# Substitutions in a nanobody designed against a Timema ADP-ribosylation factor

The target was an ADP-ribosylation factor, a small GTP-binding protein, from Timema; the sequence used may represent only one domain. The site lay mainly on helices, with a few adjoining loop residues.

Target sequence: MRVLCFPQAVVFVVDSSNQERLLEAHSELAKLMSEKELKDASLLILANKQDVPDCVTIEDLTKQFALHKLCCGRSWHIQACDAQSGTGLHDGLDWLSRQLVAAGVYDIT

Starting nanobody (VHH, 115 residues): QVQLQESGGGLVQPGGSLRLSCAASGSIASLHQMGWYRQPPGKQREWVATIEDDDTTHYADSVKGRFAISRDNAKNTVYLQMNDLKPEDTAVYYCNAFDKGDISWGQGTQVTVSS

Computed backbone of the complex, before any changes:
């Protein structure tokens, strides 16, 4: 599990192939979402290792973590990726960039 | 701090049913969700079912239609009704509770489905 935090953005990386690591990640994500300084931050969840057979799917992660309730009130997205090949990273970061533009953080002209 | 106690495990034949219980006690601030996980022999622990504080339920595909999670808020107890049990359902079943970002686990209860 890896986390990158800025006042306006959180990037939260999980290992989708390891249920024990996912349980730890769930606890850490809940703590981050309760941080007062991050209440307005956009949240990008990168579900790494989605290419591994028997990984926990995006749908199941959303359900197990109750993400719709946990992340209620903020802009959030969960993105399948493979960090080794880079697959999915551009799409995830592109989504995050669009949220930051919409919030007035960047001007992409 | 929340303390969890599972019960109801046992030996059952294929096609049979069991009902697991998980009672929460201790310092309970606000339970956002409770759930069931299982660890089959030689495998990592896997998610089975979740129930949220508004009674919304979710299930892993492998148990959908056969298992039902429910909650008695007055007793702070969650149940797992397991029907049409199969040998692949053999595992130690653990409940968990999510309280203000803290996750608590029970000790586990053994379910064995044997022909």
């Amino acid at each position: 599990m890896r986390v990158l935090c800025f006042p306006q953005a959180v990037v939260f990386v999980v290992d989708s192939s390891n249920q024990e690591r996912l349980l730890e990640a769930h606890s850490e994500l809940a703590k981050l979402m309760s941080e007062k300084e991050l209440k307005d931050a956009s949240l990008l969840i990168l579900a790494n290792k989605q290419d591994v057979p028997d990984c926990v799917t995006i749908e199941d992660l959303t359900k197990q973590f109750a993400l719709h309730k946990l992340c209620c009130g903020r802009s959030w997205h969960i993105q399948a990726c493979d960090a080794q090949s880079g697959t999915g990273l551009h799409d995830g970061l592109d989504w995050l960039s669009r949220q930051l533009v919409a919030a007035g953080v960047y001007d992409i002209t | 701090q929340v303390q969890l106690q599972e019960s109801g495990g046992g030996l059952v034949q294929p096609g049979g049913s069991l009902r697991l219980s998980c009672a929460a006690s201790g310092s309970i601030a606000s339970l956002h969700q409770m759930g069931w996980y299982r660890q089959p022999p030689g495998k990592q622990r896997e998610w089975v079912a979740t129930i949220e504080d508004d009674d919304t339920t979710h299930y892993a595909d492998s148990v959908k239609g056969r298992f039902a999670i429910s909650r008695d808020n007055a007793k702070n107890t969650v149940y797992l009704q397991m029907n049409d049990l199969k040998p692949e359902d053999t595992a130690v079943y653990y409940c968990n509770a999510f309280d203000k970002g803290d996750i608590s686990w029970g000790q586990g209860t053994q379910v064995t489905v044997s022909s």

With each chain numbered sequentially, the site comprised the target's helical residues Q19, E20, L23, H26, S27, A30, K31, D60, K63, Q64, F65 and K69, and its loop residues S17, N18 and A66.

All structures and effects described here came from computation, and none was measured experimentally. At each step a script altered the incumbent, the best design so far, and the variant was compared with it. Substitutions always refer to the binder.

## Step 1: G101L and I103R

Together, these CDR3 substitutions were predicted to be strongly deleterious. The backbone of G101 had hydrogen-bonded to target S27, while I103 had rested against target H26 and S27. The variant could not be placed reliably. Added bulk or a new charge may have disturbed the loop, but the two effects could not be separated.

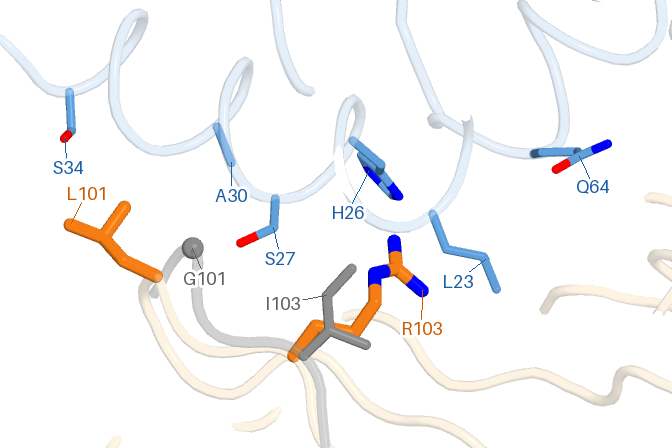
G101L and I103R overlaid on the earlier pose near target H26, S27 and A30, with old side chains gray, new ones orange and target residues blue. These views use one predicted model apiece and draw its polar contacts as dashes; the description keeps to bonds found in a majority of the models.

## Step 2: F98N

F98N was predicted to weaken binding. The CDR3 phenylalanine had lain against target H26 and A30, and the asparagine variant yielded no dependable binding geometry. A small polar amide was probably a poor replacement for a broad nonpolar ring on this helix.

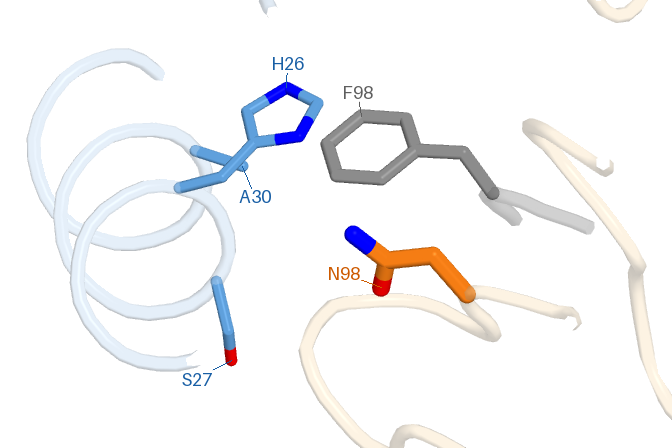
F98N with target H26, S27 and A30.

## Step 3: Q33L and G101N

The predicted effect of Q33L with G101N was positive. In CDR1, Q33 had formed a hydrogen bond with the backbone of target Q64, whereas leucine packed against target F65 and A66. In CDR3, the backbone bond from G101 to target S27 gave way to an asparagine that only grazed target S27 and K31. The new hydrophobic packing offered a plausible explanation, although neither substitution was tested alone. Both were carried forward.

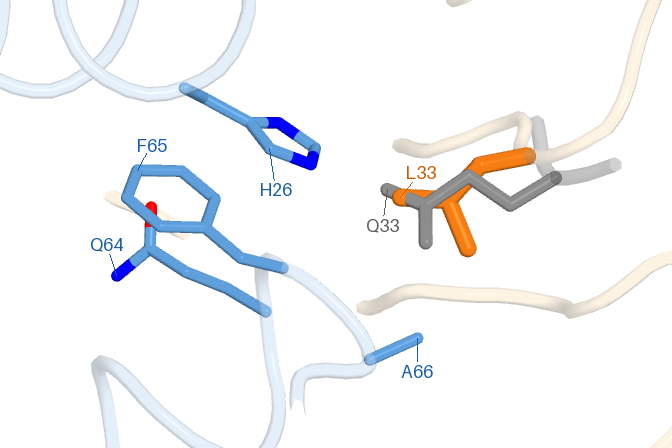
Q33L beside target Q64, F65 and A66.

## Step 4: D102L

With D102L, the modelled interaction became much weaker. This CDR3 aspartate had made no persistent contact with the target, yet replacing it left the pose uncertain. The contacts did not explain the loss; an effect on loop shape was one possibility.

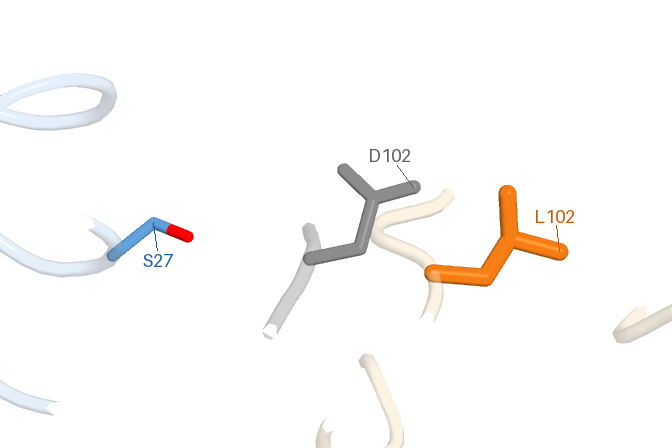
D102L superimposed on the earlier pose, near target S27.

## Step 5: N101A

The N101A variant was expected to be a much weaker binder. The asparagine had only brushed target S27 and K31, but with alanine no reliable complex emerged. So light a contact hardly accounted for the result, and small size alone was an unlikely cause, since the starting design had glycine here.

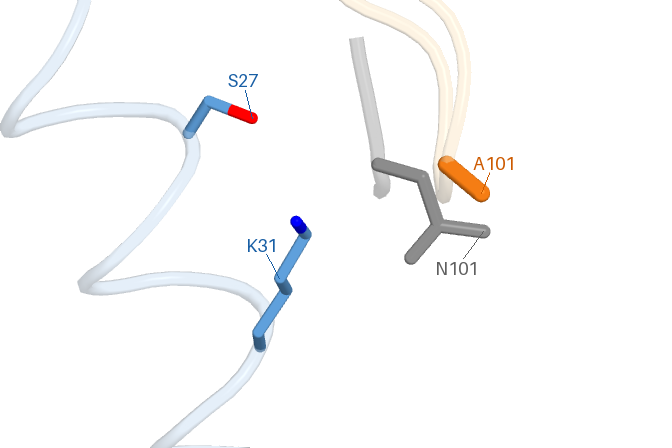
N101A superimposed on the earlier pose, with target S27 and K31.

## Step 6: L31I

L31I was predicted to be beneficial and entered the incumbent. Neither side chain at this CDR1 position touched the target consistently, so any benefit was presumably indirect. Isoleucine branches closer to the backbone than leucine and may have altered how the loop presented the binder's nearby L33.

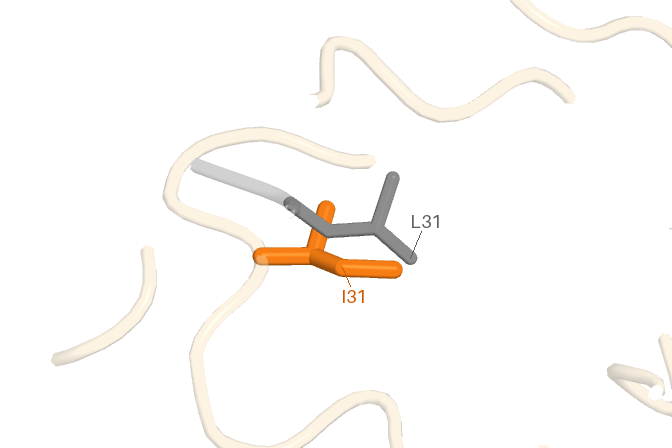
L31I, with no target residue close enough to be drawn.

## Step 7: F98L

F98L was predicted to bind more weakly. Phenylalanine had spanned target H26, S27 and A30, while leucine reached only A30. The binder's Q44 and R45 gained contacts around target E20 and L23, but its L33 left target F65, and hydrogen bonds from binder Y37 to target Q64 and binder Q44 to target S17 disappeared. Hydrophobicity alone appeared insufficient without the breadth of the ring.

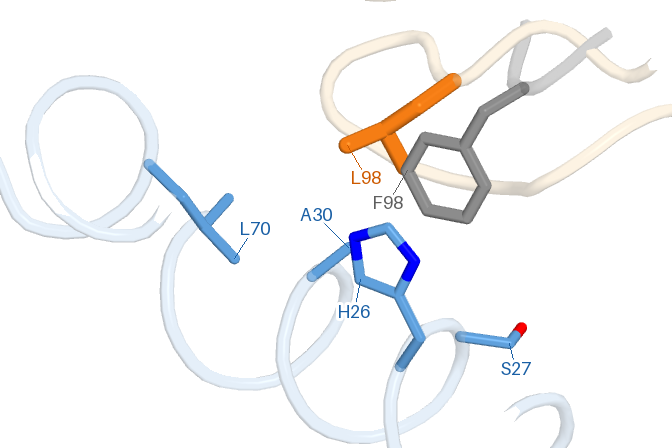
F98L facing target H26, S27 and A30.

## Step 8: T50D

T50D had a large negative predicted effect. This CDR2 threonine had packed against target Q64 and hydrogen-bonded to its backbone; the aspartate variant had no trustworthy pose. A carboxylate cannot donate a hydrogen bond as a hydroxyl can, and burying its charge may have added a further cost.

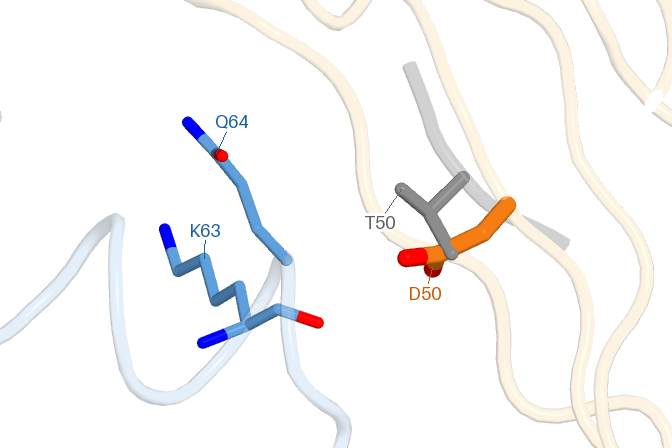
T50D next to target K63 and Q64.

## Step 9: N101F

N101F was predicted to be neutral and was not retained. In the incumbent, N101 lay against target K31. Phenylalanine extended over target A30, K31 and S34, and its backbone bonded to target S27. Meanwhile, the binder's F98 lost target S27 and A30 and gained F65, so the gains and losses may have cancelled.

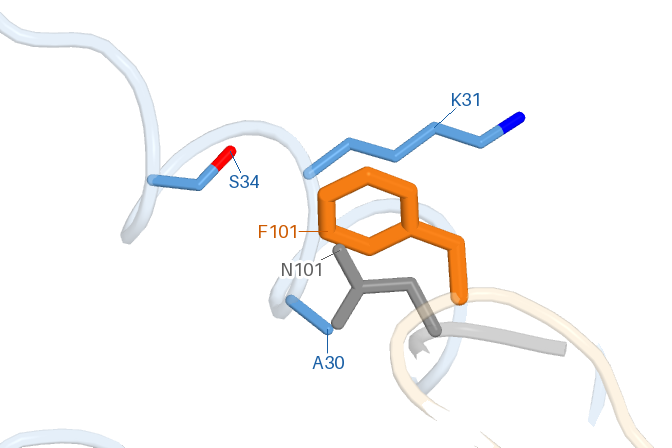
N101F alongside target A30, K31 and S34.

## Step 10: T50L

The modelled interaction was greatly weakened by T50L. Leucine still packed against target Q64 but lacked threonine's hydrogen bond to the backbone. Binder L33, Y37 and E52 also lost their respective contacts with target F65, Q64 and A66. Taken with T50D, this suggested that the position needed a compact, uncharged hydrogen-bond donor.

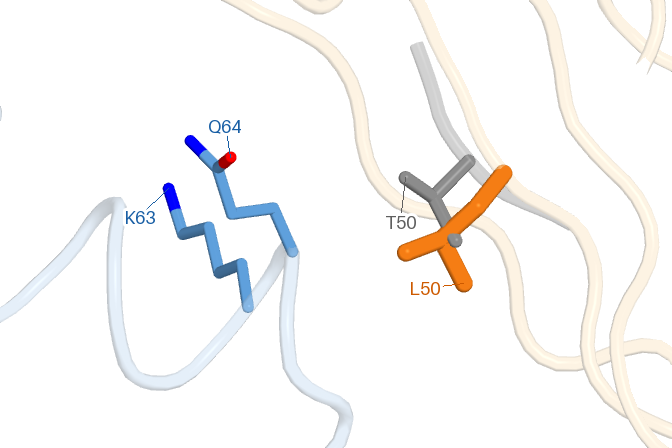
T50L next to target K63 and Q64.

## Step 11: N101T

N101T made no appreciable difference to predicted binding, and asparagine was kept. Threonine leaned on target K31 just as asparagine had. The position thus accommodated both polar and aromatic side chains, which left the earlier alanine result unexplained.

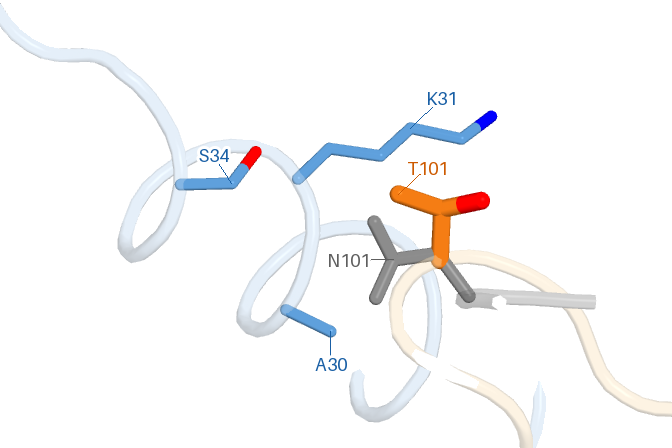
N101T alongside target A30, K31 and S34.

## Step 12: I103Y

I103Y was predicted to bind more tightly and became the incumbent. Isoleucine had by then been packing against target L23. Tyrosine kept that contact and added both packing and a hydrogen bond with target H26. Its ring and hydroxyl seemed well matched to a leucine lying beside a histidine. Elsewhere, packing against target Q64 passed from binder T50 to binder Y37.

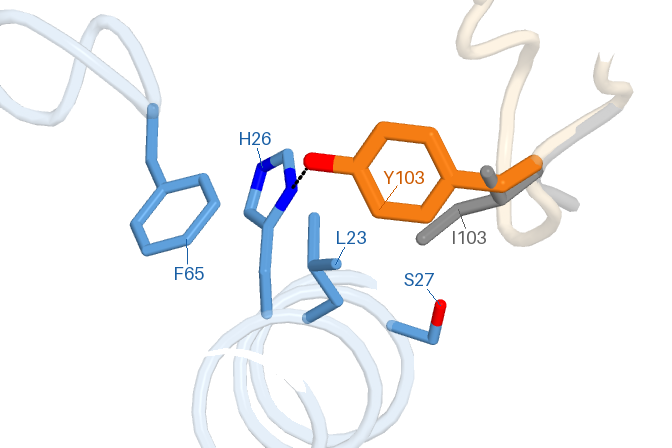
I103Y with target L23, H26, S27 and F65.

## Step 13: A29S

The predicted effect of A29S was negligible, and it was not adopted. Neither alanine nor serine at this CDR1 position made a lasting contact with the target, so the added hydroxyl apparently had little to contribute.

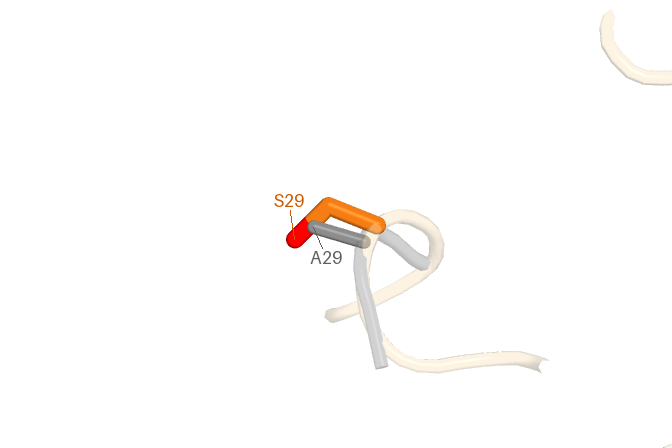
A29S, with no target residue near enough to be shown.

## Step 14: T57I

T57I was likewise predicted to be neutral, leaving the incumbent unchanged. This CDR2 position had no stable target contact with either side chain. The binder's Y37 stopped packing against target Q64, evidently at little cost.

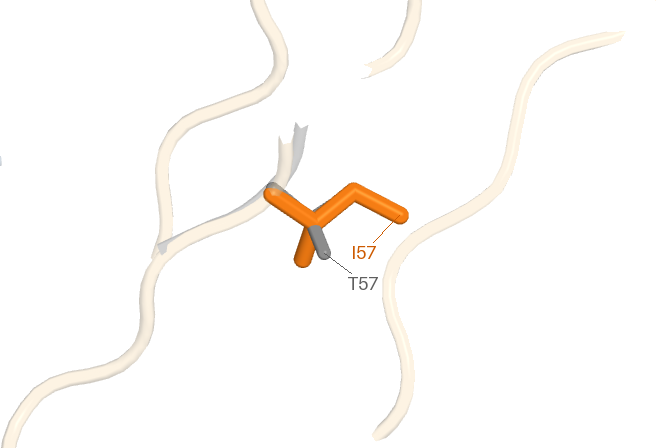
T57I, with no target residue within drawing distance.

## Step 15: F98L and Y103D

Combining F98L with Y103D was predicted to be highly deleterious. Of the target residues H26, S27 and A30 covered by F98, leucine retained only H26. Aspartate lost tyrosine's packing and hydrogen bond, scarcely reaching target L23 and S27. Binder N101 also lost its backbone bond to target S27 and its packing on K31, and binder Y37 no longer packed against target Q64. Removing both rings probably left CDR3 with little hold on the helix.

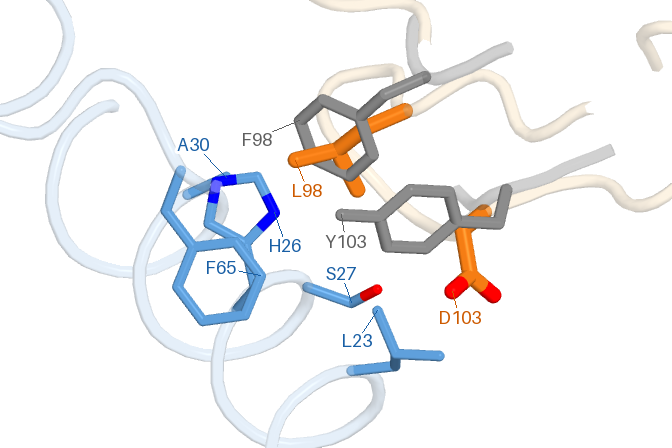
F98L and Y103D with target L23, H26, S27 and A30.

## Step 16: L33Y

L33Y was expected to give a weaker binder. Leucine had packed against target F65; tyrosine instead contacted target A66 and H26, forming a hydrogen bond with the histidine. Binder N101 gained target A30, but the T50 hydrogen bond and Y37 packing at target Q64 were lost. The larger side chain may have displaced interactions worth more than those it added.

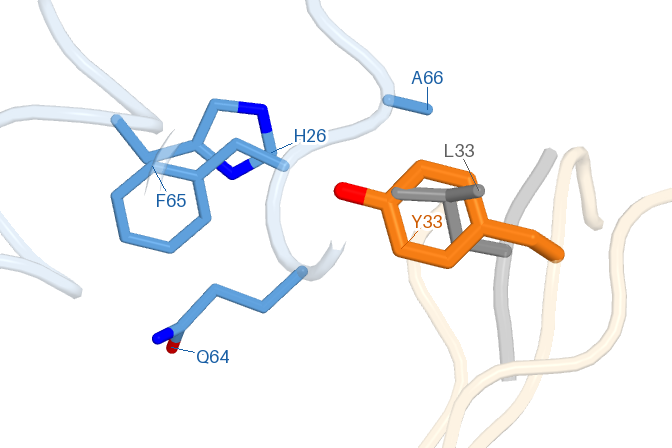
L33Y among target H26, Q64, F65 and A66.

## Step 17: Y103E

Predicted binding declined with Y103E. Glutamate made only marginal contact with target L23 and S27, in place of tyrosine's packing on target L23 and H26 and its bond to the histidine. Binder N101 lost its backbone bond to target S27, and binder Y37 its packing on target Q64. A flexible, charged side chain appeared ill suited to this partly nonpolar patch.

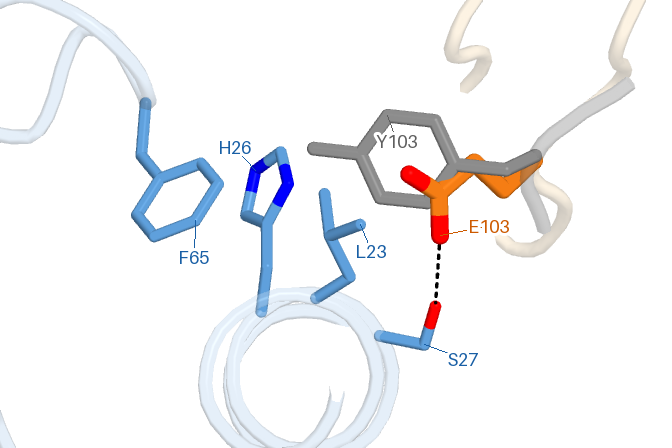
Y103E with target L23, H26, S27 and F65.

## Step 18: H58D and F98L

H58D with F98L had a negative predicted effect. In CDR2, aspartate packed against target K63 as histidine had, without forming a salt bridge despite the opposite charges. L98 gave up the ring's broad contact and only skimmed target H26. Binder N101 gained target A30 and binder D102 paired with target K31, while the salt bridge from binder R45 to target E20 and the Y37 packing on target Q64 were lost. This step alone could not apportion the effect.

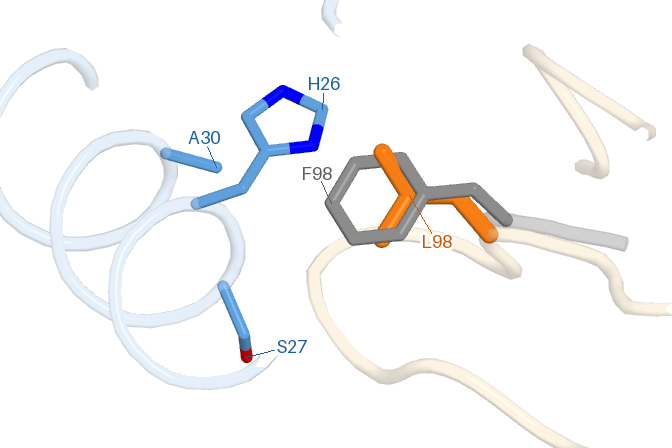
F98L facing target H26, S27 and A30.

## Step 19: F98L

On its own, F98L was again predicted to be deleterious. Leucine made only glancing contact with target H26, where phenylalanine had covered H26, S27 and A30. New contacts from binder N101 to target A30 and binder D102 to target K31 evidently did not compensate. F98L could therefore have accounted for the decline in step 18, whereas the larger loss in step 15 suggested an additional cost from Y103D.

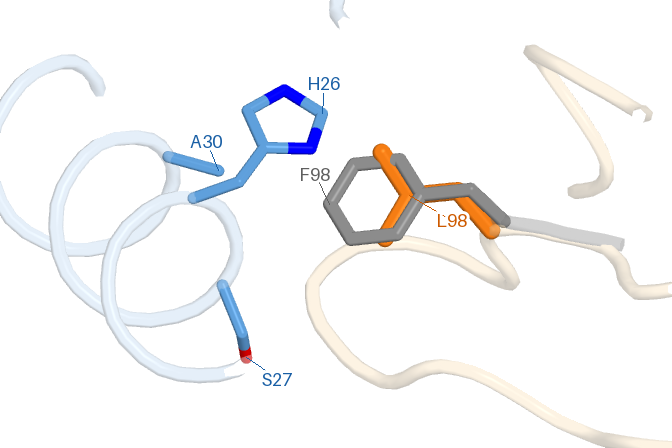
F98L with target H26, S27 and A30.

## The resulting design

The best design was the incumbent from step 12, carrying L31I, Q33L, G101N and I103Y. It was predicted to bind much more tightly than the starting nanobody, and its interface was modelled with confidence.

Final sequence: QVQLQESGGGLVQPGGSLRLSCAASGSIASIHLMGWYRQPPGKQREWVATIEDDDTTHYADSVKGRFAISRDNAKNTVYLQMNDLKPEDTAVYYCNAFDKNDYSWGQGTQVTVSS

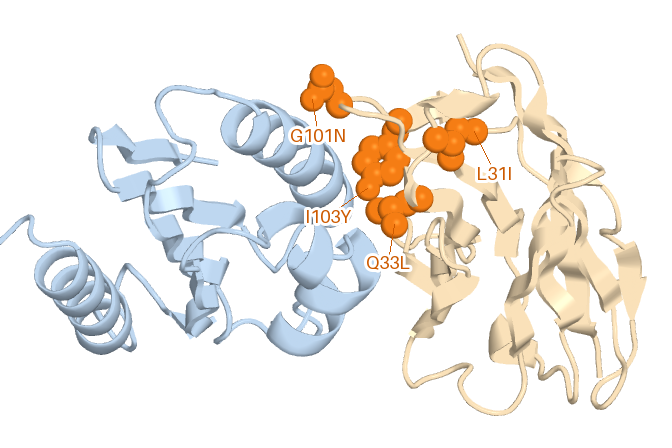
The final complex, with the target pale blue, the binder pale orange and side chains that differ from the start as orange spheres.

## What the predictions favored

On the target helix bearing L23, H26, S27 and A30, the predictions favored aromatic residues in CDR3: phenylalanine at binder position 98 for broad coverage, and tyrosine at 103 for packing combined with a hydrogen bond. Around target Q64 and F65, they favored threonine at binder position 50, bonded to the backbone, and leucine over tyrosine at 33. Position 101 accepted asparagine, threonine or phenylalanine. Isoleucine at 31 and aspartate at 102 were preferred for reasons the contacts did not reveal.

The rest of the interface was present from the start, and its side-chain requirements went largely untested. Binder E52, D53 and D54 formed salt bridges with target K69, and binder H58 lay against target K63. In the framework, Y37 and W105 covered target L23, W47 packed against target D60, K63 and Q64, Q44 bonded to the backbone of target S17 and Q19, and R45 paired with target E20.

The predictions argued against leucine or asparagine at binder position 98, acidic residues at 103, aspartate or leucine at 50, alanine at 101 and leucine at 102. They also discouraged adding bulk, as at 33, where the new contacts came at the expense of those with target Q64 and F65.